How does a small protein grip a surface where greasy and charged side chains sit side by side? It has to cover the hydrocarbon without stranding the charges. Our target, a glycoside hydrolase family 97 C-terminal domain-containing protein from Bacteroides thetaiotaomicron, offers such a surface, built from strands, loops and a little helix.

Here is the target: MQTLFWYDKPSFYNNEPEITFFENLPTVFDDSTVLLGEPGKQVFMARRKKDDWFVGGITNNNGSNEIITLNFLEPDKTYLAIVYTDDENERTSTHVKCSSFLTDSSQQMKFKLKPSGGVAIHFVPVMRGERIKYKKYKGQWL

And here is the starting binder, a nanobody: QVQLVESGGGLVQAEGSLRLSCLVSGDVSSYIALGWYRQAPGKQREFVARIDDSGSIDYADSVRGRFTISKDNSKKTLYLQMGSLQPEDTAVYYCRLVNVGSYWGQGTQVTVSS

We number each chain sequentially, without an antibody scheme. Every structure and binding effect here is a model's prediction, and none is an experimental finding.

## Design 1: position 103

Glutamine in place of Tyr103, in the binder's CDR3, leaves predicted potency about where it was. The tyrosine lies against the target's Asn24 and hydrogen-bonds to it, while glutamine only grazes it. That contact seems dispensable, and we stay with the starting design.

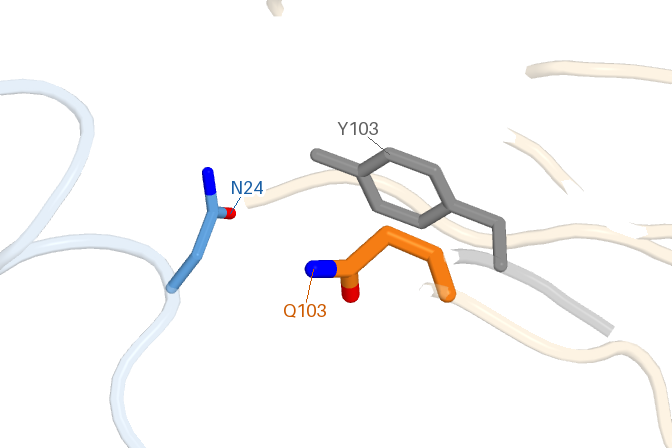
Glutamine in place of Tyr103 near Asn24, with old side chains gray, new ones orange and target residues blue in these close-ups. Here and below, any dashes link polar atoms that lie close in one sampled model; the text follows the consensus of the predictions, so the two can differ.

## Design 2: position 96

The variant with tryptophan in place of Arg96, also in CDR3, loses a great deal of predicted affinity. Arginine forms a salt bridge with the target's Asp52, and the variant finds no reliable pose. Losing the charge is a plausible cause, though the ring's bulk may matter too. We keep arginine.

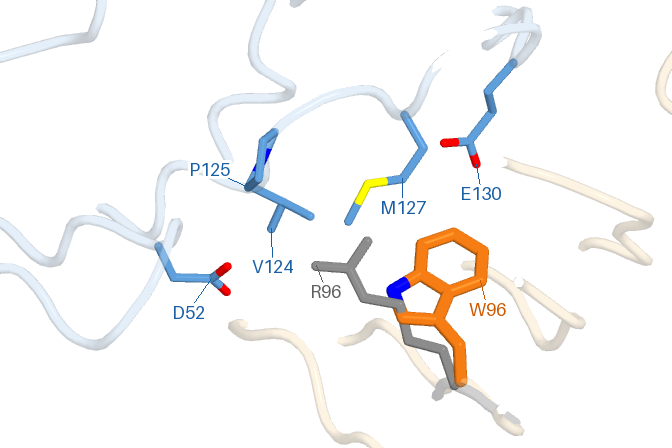
Tryptophan in place of Arg96, laid onto the earlier pose, near the target's Asp52, Met127 and Glu130.

## Design 3: positions 99 and 102

Against the best design so far, valine in place of Asn99 with histidine in place of Ser102 is predicted to bind worse. These CDR3 residues originally just brush the target, asparagine at Ile82 and Tyr84, serine at Asp52 and His122. The variant's pose is uncertain, and such faint contacts don't explain the loss. We drop both changes.

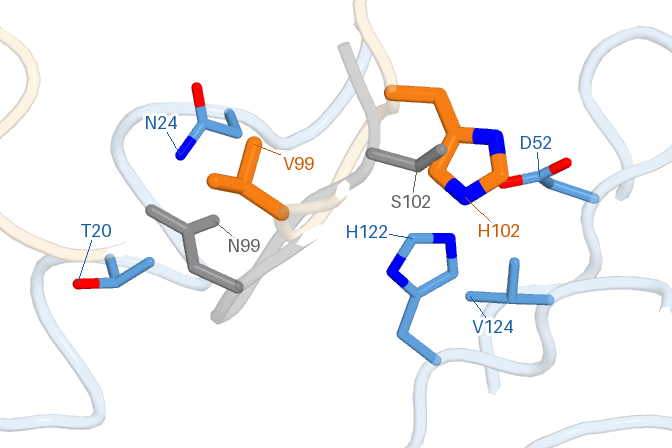
Valine in place of Asn99 and histidine in place of Ser102, near the target's Asn24, Asp52 and His122.

## Design 4: position 100

Next is isoleucine in place of Val100 in CDR3, and the prediction is essentially a tie. Valine nestles against the target's Thr20, Phe21 and Tyr84, its backbone hydrogen-bonded to His122. Isoleucine trades Thr20 for Asn24 and adds a backbone bond to Tyr84, but the binder's Ile32 leaves the target's Tyr134. Gains and losses may cancel, and valine stays.

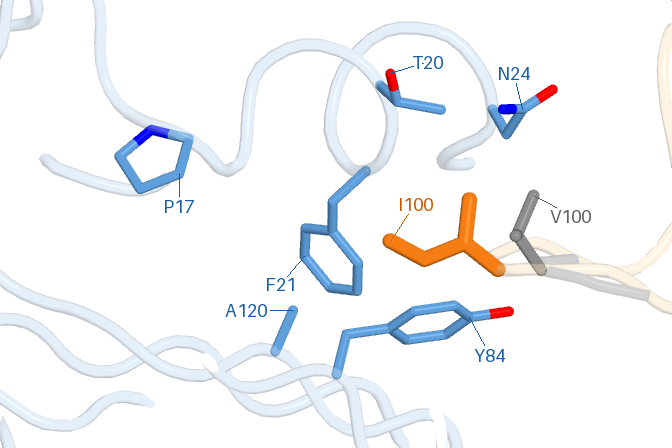
Isoleucine in place of Val100, among the target's Thr20, Phe21, Asn24 and Tyr84.

## Design 5: positions 50 and 103

Tyrosine in place of Arg50, with phenylalanine in place of Tyr103, renders the binder less potent in the model. Arg50, in CDR2, pairs with the target's Glu130 and hydrogen-bonds to the backbone of its Arg131. Phenylalanine lacks the hydroxyl for bonding to the target's Asn24. No trustworthy pose emerges, we cannot apportion the blame, and neither change stays.

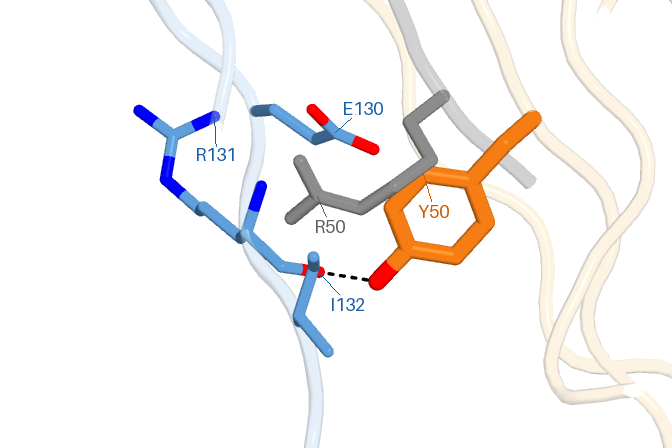
Tyrosine in place of Arg50, near the target's Glu130, Arg131 and Ile132.

## Design 6: positions 58 and 99

The variant with threonine in place of Asp58 and serine in place of Asn99 loses predicted affinity. Asp58, in CDR2, makes a salt bridge with the target's Arg131, whereas Asn99 hardly meets the target. The charge is the natural suspect, but with paired changes and no dependable pose, that is a guess. We discard both.

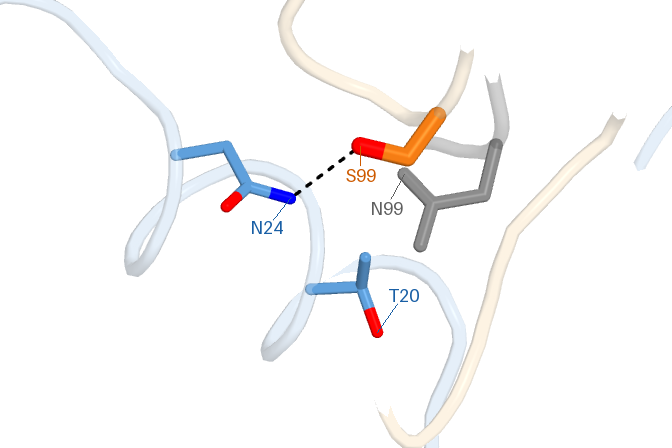
Serine in place of Asn99, near the target's Thr20 and Asn24.

## Design 7: position 58

Compared with the best design so far, glycine in place of Asp58 is predicted to bind far worse. Again the pose is unresolved, and now a single change is responsible. Neither glycine nor threonine can balance the target's Arg131, which also has the binder's Arg64 close by. The acid probably matters, though glycine may also loosen the backbone. Aspartate stays.

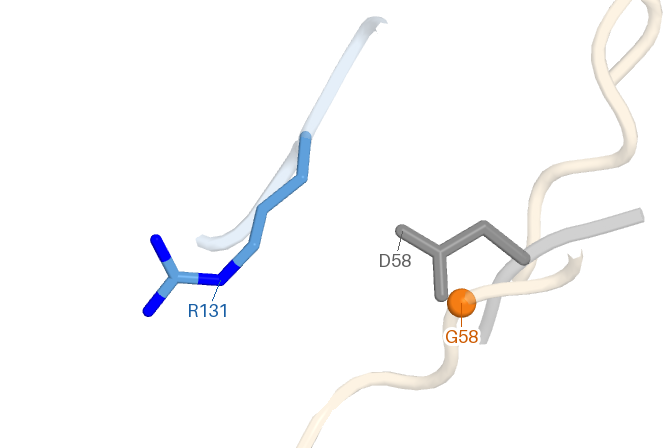
Glycine in place of Asp58, opposite the target's Arg131.

## Design 8: position 100

Now take arginine in place of Val100, which the model marks as a large step backward. Valine's snug contact with the target's Phe21 and Tyr84 gives way to no convincing pose. Since isoleucine is tolerated, this aromatic patch likely prefers compact hydrocarbon to a long, charged chain. We keep valine.

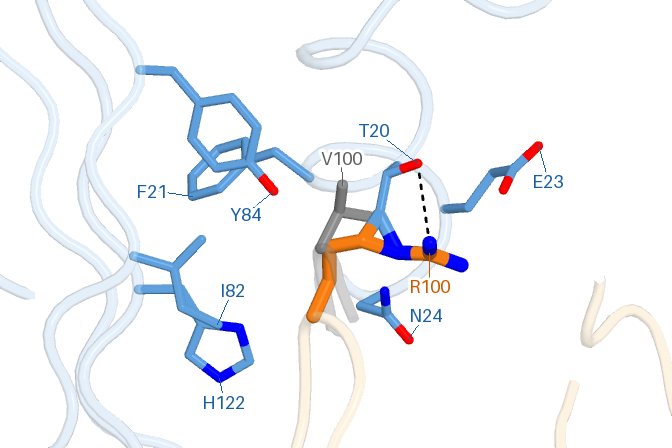
Arginine in place of Val100, near the target's Phe21, Tyr84 and His122.

## Design 9: position 56

Aspartate in place of Ser56, in CDR2, makes the binder neither more nor less potent in the prediction. Serine hydrogen-bonds to the target's Lys133. You might expect a salt bridge from aspartate, yet it scarcely reaches the lysine. Opposite charges need suitable geometry to pair, and serine stays.

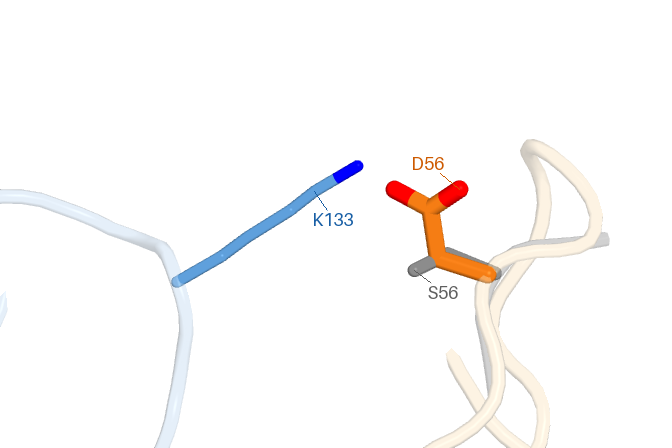
Aspartate in place of Ser56 near the target's Lys133, with the old binder laid onto the new pose.

## Design 10: positions 32 and 96

The variant with tyrosine in place of Ile32 and asparagine in place of Arg96 loses much of its predicted affinity. Ile32, in CDR1, rests on the target's Ile82 and Tyr134, and Arg96 pairs with its Asp52. No credible pose remains. The result fits a need for charge at 96, but tyrosine may also crowd its neighbors. We keep neither.

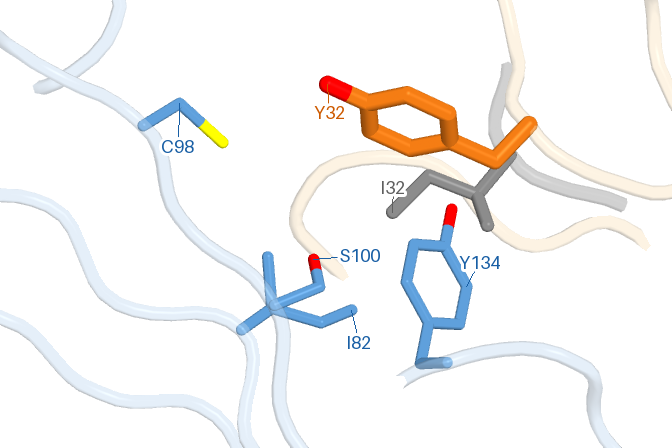
Tyrosine in place of Ile32, laid onto the earlier pose, near the target's Ile82 and Tyr134.

## Design 11: positions 50 and 102

Against the best design so far, histidine in place of Arg50 with threonine in place of Ser102 is predicted to bind better. Histidine exchanges arginine's salt bridge with the target's Glu130 for a hydrogen bond and close packing, giving up the bond to Arg131. Threonine turns serine's glancing contact with the target's Asp52 into a hydrogen bond. The binder's Phe47 loses its backbone bond to the target's Arg128. Either change could be responsible, and we carry both forward.

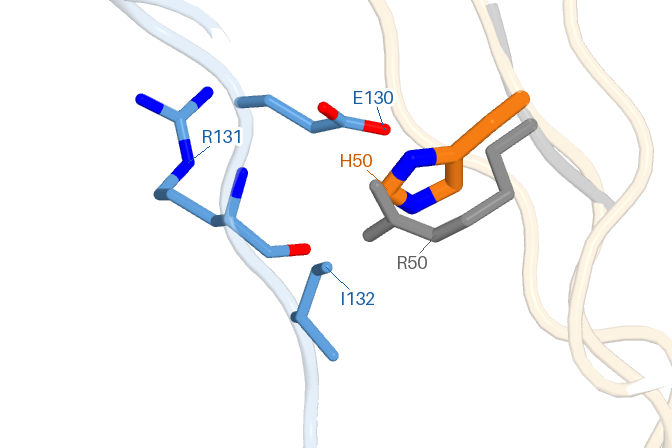
Histidine in place of Arg50, beside the target's Glu130, Arg131 and Ile132.

## Design 12: positions 32 and 54

Leucine in place of Ile32, together with threonine in place of Ser54 in CDR2, is a predicted setback. Isoleucine by now touches the target's Leu80, Ile82 and Tyr134, but leucine keeps only Ile82. Threonine loses serine's hydrogen bond to the target's Lys133. As the pose shifts, the binder's Thr102 gains a bond to the target's His122, and Val100 leaves the target's Asn24. The losses apparently dominate, so we drop both changes.

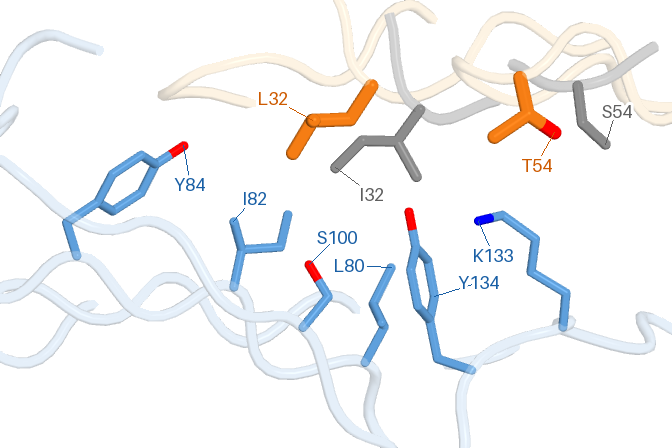
Leucine in place of Ile32 and threonine in place of Ser54, near the target's Leu80, Ile82, Lys133 and Tyr134.

## Design 13: position 101

Arginine in place of Gly101, in CDR3, leaves modelled potency about the same. Glycine only skims the target's Asn24 and His122, while arginine lies against Asn24 and Pro26. The pose shifts, adding backbone bonds to the target's His122, Arg128 and Arg131. The contacts don't explain why this brings no gain, and we don't adopt it.

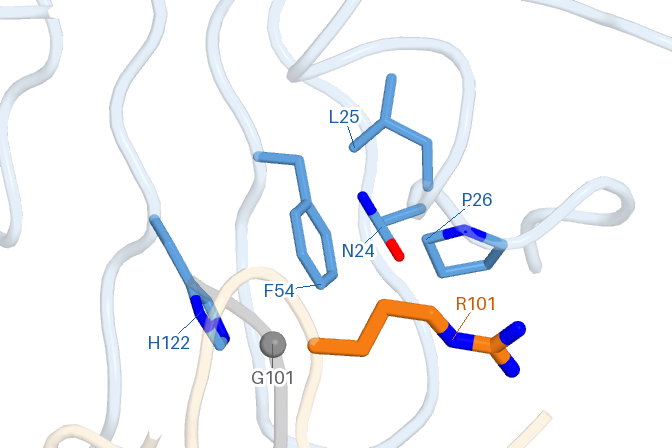
Arginine in place of Gly101, near the target's Asn24, Pro26 and His122.

## Design 14: position 101

The variant with aspartate in place of Gly101 gains a great deal of predicted affinity. Where glycine offered almost nothing, aspartate forms a salt bridge with the target's Lys49. The pose shifts, so that the binder's Thr102 and Asn99 backbone bond to the target's His122, while Ile32 leaves the target's Tyr134. Since arginine brought no benefit, the negative charge is the likely reason. We carry aspartate forward.

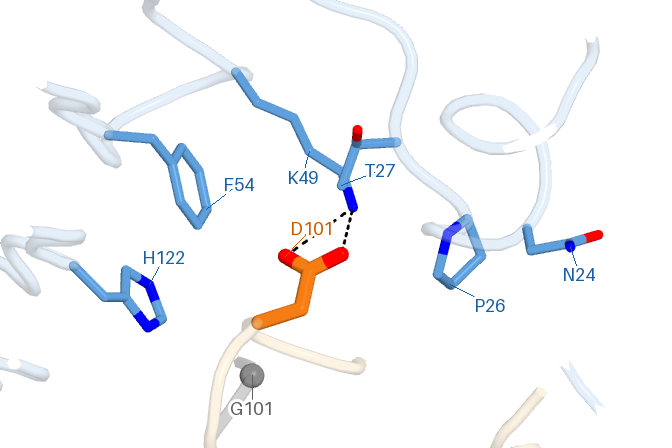
Aspartate in place of Gly101, near the target's Pro26, Lys49 and His122.

## Design 15: position 33

Relative to the best design so far, leucine in place of Ala33, in CDR1, is predicted to bind better. Alanine makes no lasting contact, but leucine reaches the target's Leu80 and Ile132, plausibly burying more greasy surface. Elsewhere, the binder's Arg45 replaces Trp104 against the target's Met127, and Asp53 loses a salt bridge with the target's Lys133. We keep leucine.

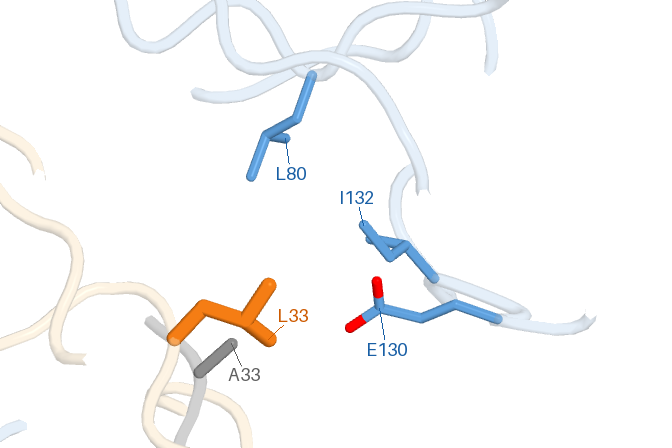
Leucine in place of Ala33, near the target's Leu80, Glu130 and Ile132.

## What the target wants

The best design overall carries Leu33, His50, Asp101 and Thr102. Its modelled interface is confident, and it is predicted to bind far better than the start.

Here is its sequence: QVQLVESGGGLVQAEGSLRLSCLVSGDVSSYILLGWYRQAPGKQREFVAHIDDSGSIDYADSVRGRFTISKDNSKKTLYLQMGSLQPEDTAVYYCRLVNVDTYWGQGTQVTVSS

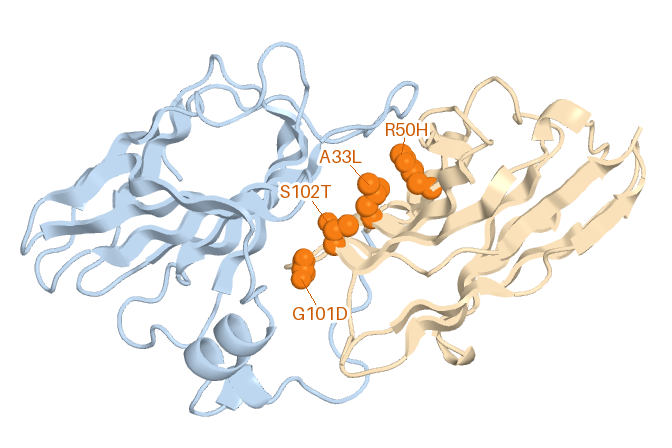
The final complex, with the target pale blue, the binder pale orange and side chains that differ from the start as orange spheres.

The predictions favor acids facing the target's bases: Asp101 opposite Lys49, and Asp58 opposite Arg131. They favor keeping the binder's Arg96, which begins paired with the target's Asp52 and ends paired with Glu130. The binder's His50 and Thr102, supported only as a pair, hydrogen-bond to the target's Glu130 and Asp52 respectively.

Among these charges, the model prefers aliphatic side chains: Leu33 on the target's Leu80 and Ile132, Ile32 on its Ile82 and Tyr134, and valine or isoleucine at 100 against its Tyr84. The binder's framework residues Tyr37, Arg45 and Phe47 cover the target loop from Met127 to Glu130, though no design tests them.

The predictions argue against removing the charge at binder position 58 or 96, or putting arginine at 100. Positions 56 and 103 look more forgiving. Above all, they favor side chains that both reach the target and complement the chemistry they meet there.